The binder covers a patch of β-strands and adjoining loops on bS16, a protein of the bacterial small ribosomal subunit. This surface offers exposed backbone, charged side chains and nonpolar groups to a 124-residue nanobody. All structures and binding outcomes here come from computation, and none has been measured.

Target sequence: MAVKIRLTRMGAKKAPFYRIVATDSRKARDGMYIEQIGYYDPTKEPALVNIDAEIAKKWLNNGAQPTETVRNLFKANGIIEK

Starting nanobody: QVQLVESGGGLVQTGDSLRLSCAASGRGVRIYDMGWFRQAPGKERELVAAISGYPIYPYYADFAKGRFTISRDNAKNMLYLRMSSLKPEDTAVYYCAASTRPIRLGSTSGYDYWGQGTQVTVSS

The predicted pose of the binder on its target:
Amino acid sequence: MAVKIRLTRMGAKKAPFYRIVATDSRKARDGMYIEQIGYYDPTKEPALVNIDAEIAKKWLNNGAQPTETVRNLFKANGIIEK
Amino acid sequence: QVQLVESGGGLVQTGDSLRLSCAASGRGVRIYDMGWFRQAPGKERELVAAISGYPIYPYYADFAKGRFTISRDNAKNMLYLRMSSLKPEDTAVYYCAASTRPIRLGSTSGYDYWGQGTQVTVSS
Repeated sequence: MAVKIRLTRMGAKKAPFYRIVATDSRKARDGMYIEQIGYYDPTKEPALVNIDAEIAKKWLNNGAQPTETVRNLFKANGIIEK
Repeated sequence: QVQLVESGGGLVQTGDSLRLSCAASGRGVRIYDMGWFRQAPGKERELVAAISGYPIYPYYADFAKGRFTISRDNAKNMLYLRMSSLKPEDTAVYYCAASTRPIRLGSTSGYDYWGQGTQVTVSS
């Protein structure tokens, strides 16, 4: 079983807006995810980032692997060390 | 267990507006996303619009863009669909649906709870 923490797009192609989700890597393409960890709107200045730290750390402690983009968001927002 | 009850359907004329409501009740289950679907006789059920709860963020099928507005009130556990510029092809049974996990908002799968439906009929 491989759980990833990834962004999933909610916004239109020219208006990117994302959920941060825990997902089973085998089932991610069916559009159903395990749990929402936060959301991310890069179009804001500064970018809008909302991360539930308790949920994020739970998944990290259970061995979930964030994508590179999510890892960078977690570092910038104090979820993991730089 | 979640129960969904739609209301606000009826018979209207082309060009009219109509507001559908969906009351969600129950305990012990978190609702993530909600949506409105519709099914006309002899056709497959199709997504009209969906909306997330955190943050509140809408998604619309192409035919609904510019004519329909989905909204939700998390404090009251209510989902709404305001439909304007109604056409005969909008005639269908409209269903409220809710998921207990986050889903891709344009998806037609992943909704765990469904209401009984409310009929909307648009005369020419």

Residues are numbered sequentially along each chain, without an antibody numbering scheme. In the starting model, the binder's CDR1 loop forms a salt bridge from D33 to target R19. CDR2 lies against target M10, F17 and Y39, while CDR3 follows target G31 to Q36. Each mutant is built on the current lead, the best design so far, and compared with it.

## Mutant 1

The binder changes are S52->E, P55->F, Y57->F and S109->Y. P55 and Y57 share target F17, and the two serines only graze the target. According to the prediction, the mutant is much worse at holding the target. No reliable pose emerges. Losing the rigid proline may reshape CDR2, although any of the changes could contribute.

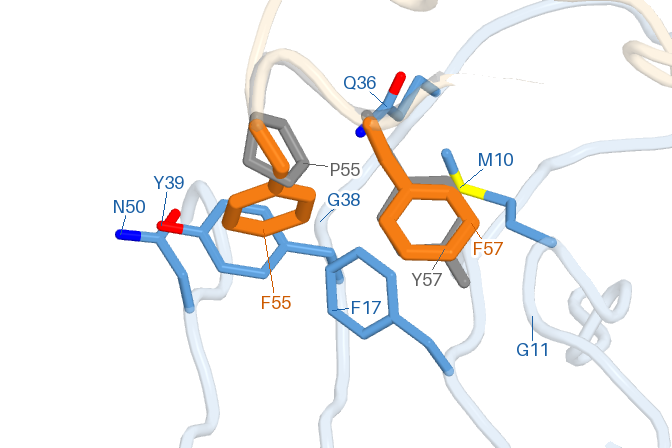
Y57->F and P55->F overlaid on the lead's pose near target M10, F17 and Y39, with old side chains gray, new ones orange and target residues blue. Only one of the repeated predictions is pictured each time, with dashes for its possible hydrogen bonds; only those that persist from model to model count as bonds in the text.

## Mutant 2

This mutant combines S52->D, Y54->R, R104->L and L105->Y. Binder Y54 and R104 hydrogen-bond through their backbones to target Q36 and G31, respectively, while S52 and L105 brush target M10. The binder is now expected to hold on far more loosely than the current lead. Its placement is uncertain, so contacts cannot explain the loss.

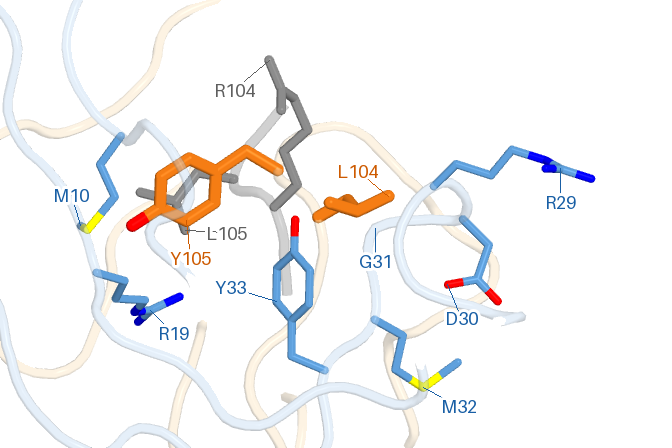
R104->L and L105->Y overlaid on the lead's pose near target M10 and R29 to Y33.

## Mutant 3

Next come S52->V, Y57->V and P102->M. Binder S52 makes little contact, Y57 covers target M10, G11 and F17, and P102 nestles against target R19 and Y33 to Q36. The predicted outcome is a large loss of affinity, with no dependable pose. A flexible methionine may be a poor substitute for a ring that both packs closely and restrains CDR3.

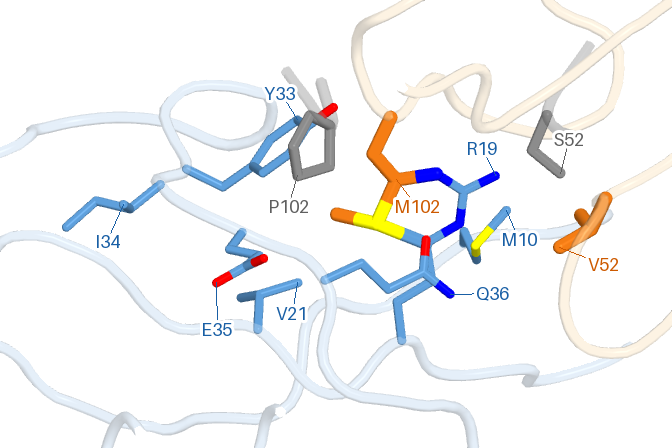
P102->M and S52->V with target M10, R19, V21 and Y33 to Q36.

## Mutant 4

The changes are Y32->F, Y54->L and S109->A. Binder Y32 skims target E35 and Q36, Y54 bonds through its backbone to Q36, and S109 skims target D30. The model makes this mutant worse at holding the target. L54 keeps the backbone bond and meets target Y39, but F32 grazes only Q36, A109 has no steady partner, and binder P102 loses target I34. These small losses may add up.

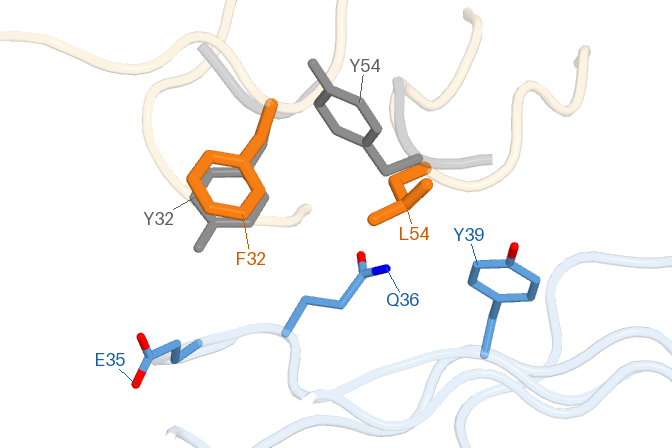
Y54->L and Y32->F beside target E35, Q36 and Y39.

## Mutant 5

Here the binder receives D33->N, Y54->F, I103->L and S107->A. D33 pairs with target R19, the backbones of Y54 and I103 bond to target Q36 and R19, and S107 lies lightly against target D30. The modelled grip is far looser than the current lead's, and no pose is convincing. Neutral asparagine cannot form the salt bridge, a plausible cause that is not tested alone.

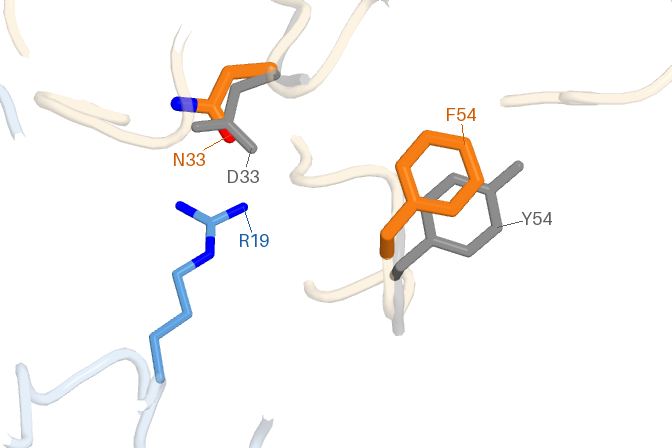
Y54->F and D33->N overlaid on the lead's pose with target R19.

## Mutant 6

This set is D33->L, Y57->K, R104->Y and S109->N. The old residues contact target R19, the M10 and F17 patch, G31 and, marginally, D30, in that order. The calculation gives a large drop in affinity and cannot place the binder reliably. Removing the acid beside R19 and putting a charge on a nonpolar patch may both be costly.

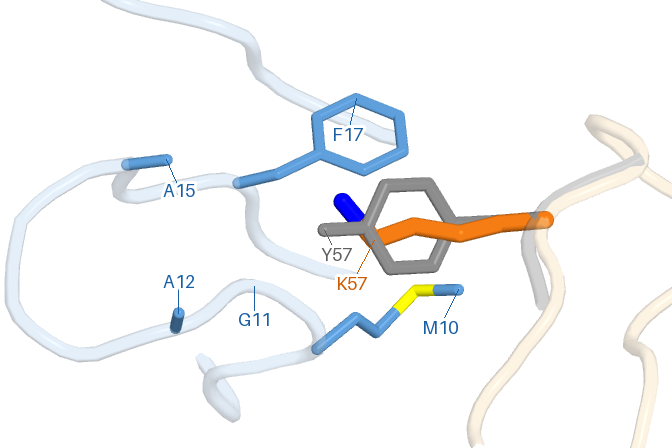
Y57->K overlaid on the lead's pose near target M10, G11 and F17.

## Mutant 7

The changes are P55->I, R104->H and S107->I. Binder P55 rests on target F17 and Y39, R104 bonds to the backbone of target G31, and S107 brushes target D30. By prediction, the mutant holds the target much less well. No trustworthy pose results, and as in mutant 1, the missing proline is one suspect.

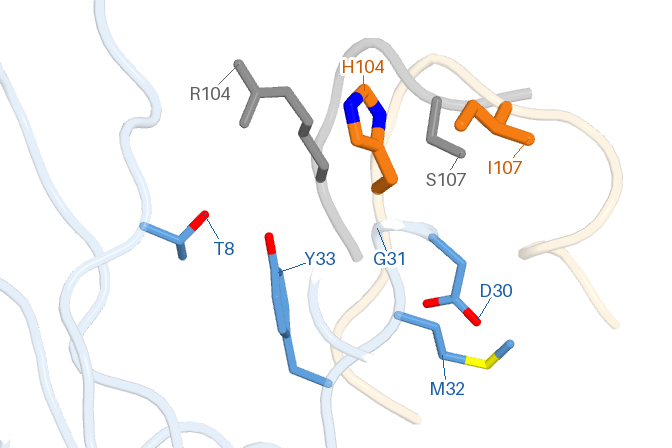
R104->H and S107->I overlaid on the lead's pose near target D30 to Y33.

## Mutant 8

Y54->R, P55->L and R104->G alter the binder residues facing target Q36, the F17 and Y39 rings, and G31, respectively. The binder is computed to hold on far more weakly than the current lead, with no settled pose. Trading away a proline and adding a glycine could loosen both loops.

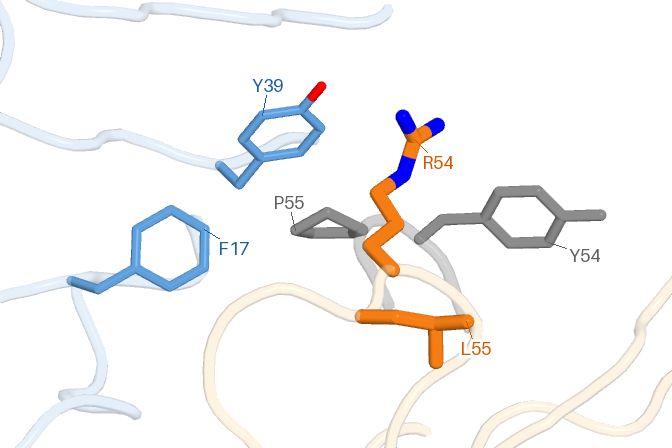
Y54->R and P55->L overlaid on the lead's pose beside target F17 and Y39.

## Mutant 9

Three changes fall in CDR3: I103->Y, R104->P and S109->Y. I103 bonds through its backbone to target R19 and touches target M32, R104 lies on target G31, and S109 grazes target D30. The predicted result is a large gain of affinity, and all three are carried forward.

Y103 keeps the R19 bond, and both it and P104 now press against target Y33. Y109 hydrogen-bonds to target D30. Elsewhere, binder Y32 engages target Q36 and binder L105 settles on target M10. Proline cannot donate a backbone hydrogen bond, but it may stiffen the loop in a shape that brings both new rings onto Y33. The credit belongs to the set.

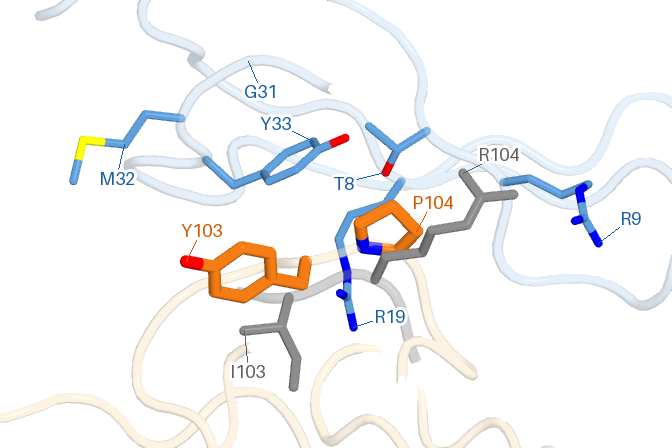
I103->Y and R104->P with target R19, G31, M32 and Y33.

## Mutant 10

The binder now takes S52->K, Y54->W and Y103->F. S52 sits near target M10 and R19, Y54 in this lead spans target Q36, G38, Y39 and N50, and Y103 contacts target R19 and Y33. The prediction makes the mutant much worse at holding the target and offers no reliable pose. A long, positive lysine may fit badly beside R19.

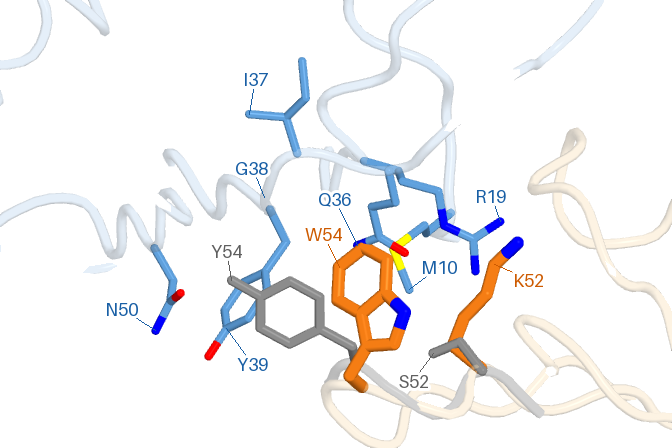
Y54->W and S52->K overlaid on the lead's pose near target R19, Q36 to Y39 and N50.

## Mutant 11

Y32->A, Y103->W and L105->T replace binder residues that lie against target Q36, Y33 and M10, respectively. The expected hold is far looser than the current lead's, and the pose is unresolved. Alanine and threonine probably give up useful packing, while tryptophan may crowd its site.

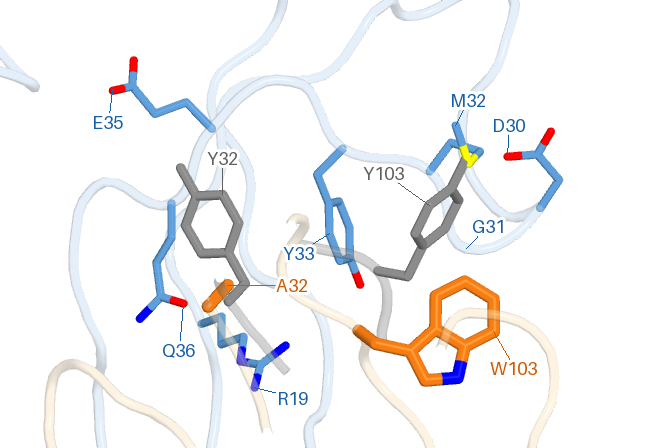
Y103->W and Y32->A with target R19, D30 to Y33, E35 and Q36.

## Mutant 12

The changes are S52->T, Y54->W, Y57->H and T108->D. Binder S52 grazes target M10 and R19, Y54 spans target Q36 to N50, Y57 covers target M10, G11 and F17, and T108 has no steady partner. The computed outcome is a gain of affinity, so all four join the lead.

W54 loses tyrosine's hydrogen bond to N50 but extends its packing to target I37 and D52. H57 keeps only F17, T52 still touches lightly, and D108 has no stable contact yet. Binder R30 gains a bond to the Q36 backbone, while P102 leaves target R19. The broader tryptophan ring is a likely contributor, which would shift suspicion in mutant 10 to the other two changes.

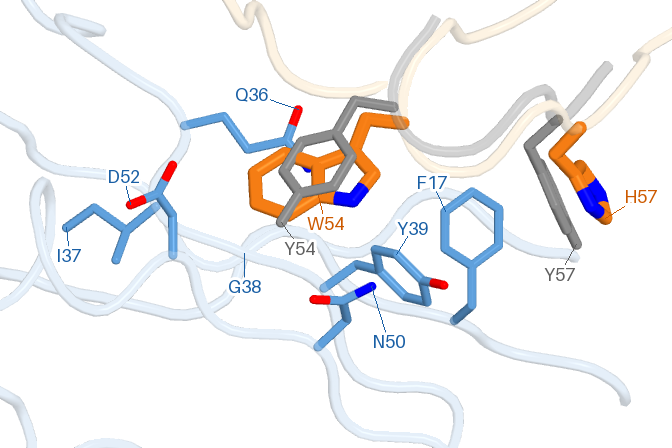
Y54->W and Y57->H with target F17, Q36 to Y39, N50 and D52.

## Mutant 13

This mutant carries R30->K, Y32->W, Y103->F and Y109->F. Binder R30 and Y32 both bond to the target Q36 backbone, Y103 rests on target Y33, and Y109 bonds to the target R29 backbone. According to the model, it is much worse at holding the target.

The pose shifts. Both CDR1 bonds to Q36 disappear, F103 moves to target M32, and F109 moves to target G31. Despite some new packing elsewhere, binder R101 also loses its bond to target D30. These similar-looking replacements may remove the polar groups that keep the loops aligned.

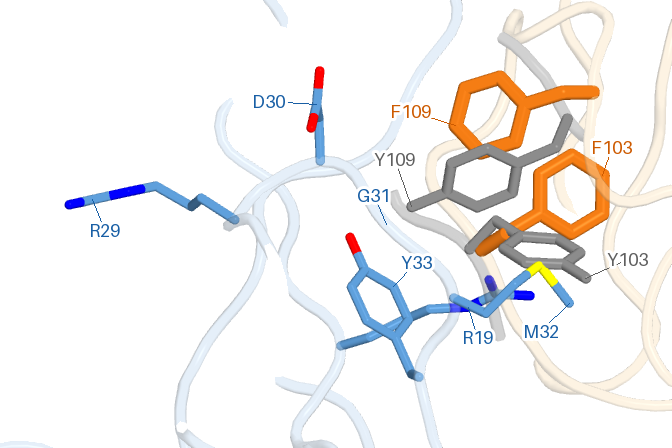
Y103->F and Y109->F with target R19 and R29 to Y33.

## Mutant 14

The changes are R30->K, Y32->R, R101->L and Y109->L. Each old residue hydrogen-bonds to target backbone: the first two at Q36, R101 at D30 and Y109 at R29. The binder is predicted to hold on far more loosely than the current lead, without a credible pose. Disturbing so many anchors together may be the cause.

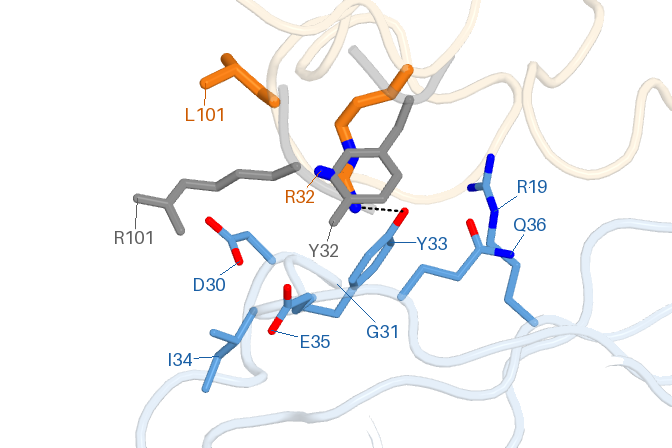
Y32->R and R101->L with target R19, D30, G31 and Y33 to Q36.

## Mutant 15

The only change is Y109->I, at a tyrosine that bonds to the target R29 backbone and lies against R29 and D30. The predicted outcome is a gain of affinity, and the isoleucine is kept. It retains the packing without the bond, while binder L105 gains a backbone hydrogen bond with target R9. The tyrosine's bond thus appears dispensable, and a smaller side chain may let CDR3 seat better.

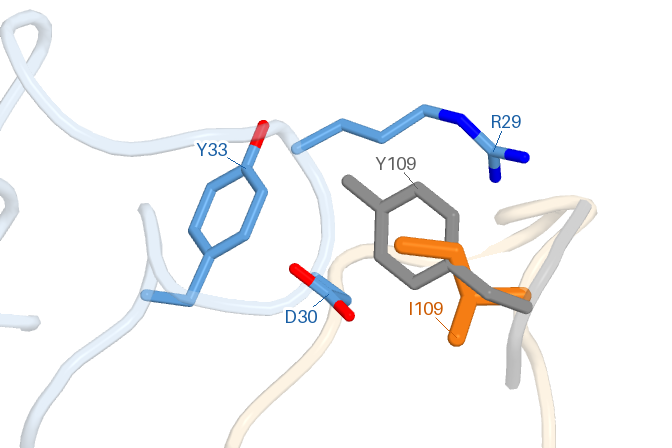
Y109->I beside target R29, D30 and Y33.

## Mutant 16

Y32->H, R101->E and Y103->D come together. Binder Y32 holds target Q36, R101 bonds to the backbone of target D30 and Y33, and Y103 contacts target R19, D30 and Y33. The prediction shows a much poorer hold and no reliable pose. The new acids cannot donate the same side-chain hydrogen bonds, and target D30 may repel them.

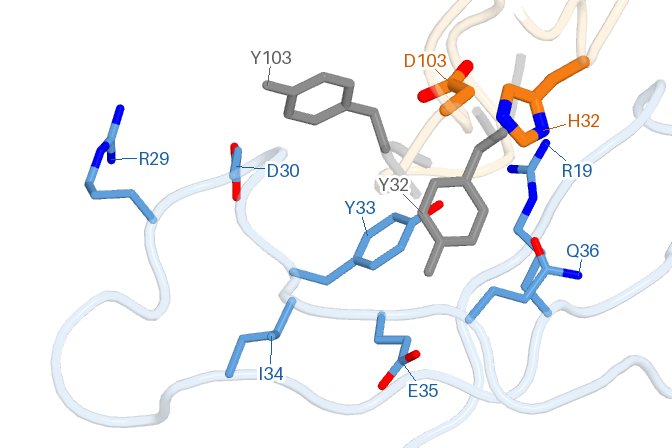
Y103->D and Y32->H with target R19, R29, D30 and Y33 to Q36.

## What the predictions favor

The best design is mutant 15, whose predicted binding is far better than that of the start. It carries S52->T, Y54->W, Y57->H, I103->Y, R104->P, T108->D and S109->I.

Final nanobody: QVQLVESGGGLVQTGDSLRLSCAASGRGVRIYDMGWFRQAPGKERELVAAITGWPIHPYYADFAKGRFTISRDNAKNMLYLRMSSLKPEDTAVYYCAASTRPYPLGSDIGYDYWGQGTQVTVSS

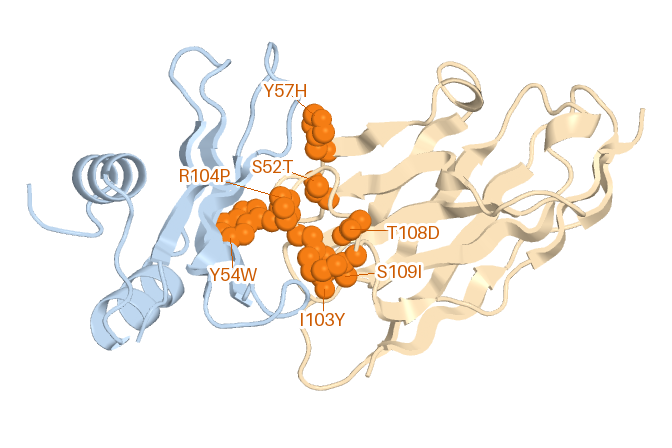
The final complex, with the target pale blue, the binder pale orange and the side chains changed from the start as orange spheres.

The predictions favor rings against this target's nonpolar surfaces: binder W54 across target Q36 to Y39, P55 and H57 on target F17, and P102, Y103 and P104 around target Y33. Compact nonpolar side chains complete the packing, with binder L105 on target M10 and I109 against target R29 and D30.

Exposed target backbone is met by hydrogen-bond donors, namely binder R30 and Y32 at Q36, Y59 at M10, and R101 and Y103 at D30. In the final model, the binder's acidic D33 and D108 pair with target R19 and R29, respectively.

The predictions disfavor removing the acid at binder position 33, replacing the prolines at 55 and 102, placing a charge at 52, or stripping the donors from 30, 32, 101 and 103. These cautions are inferences from grouped changes, since only the preference for isoleucine over tyrosine at 109 is tested alone.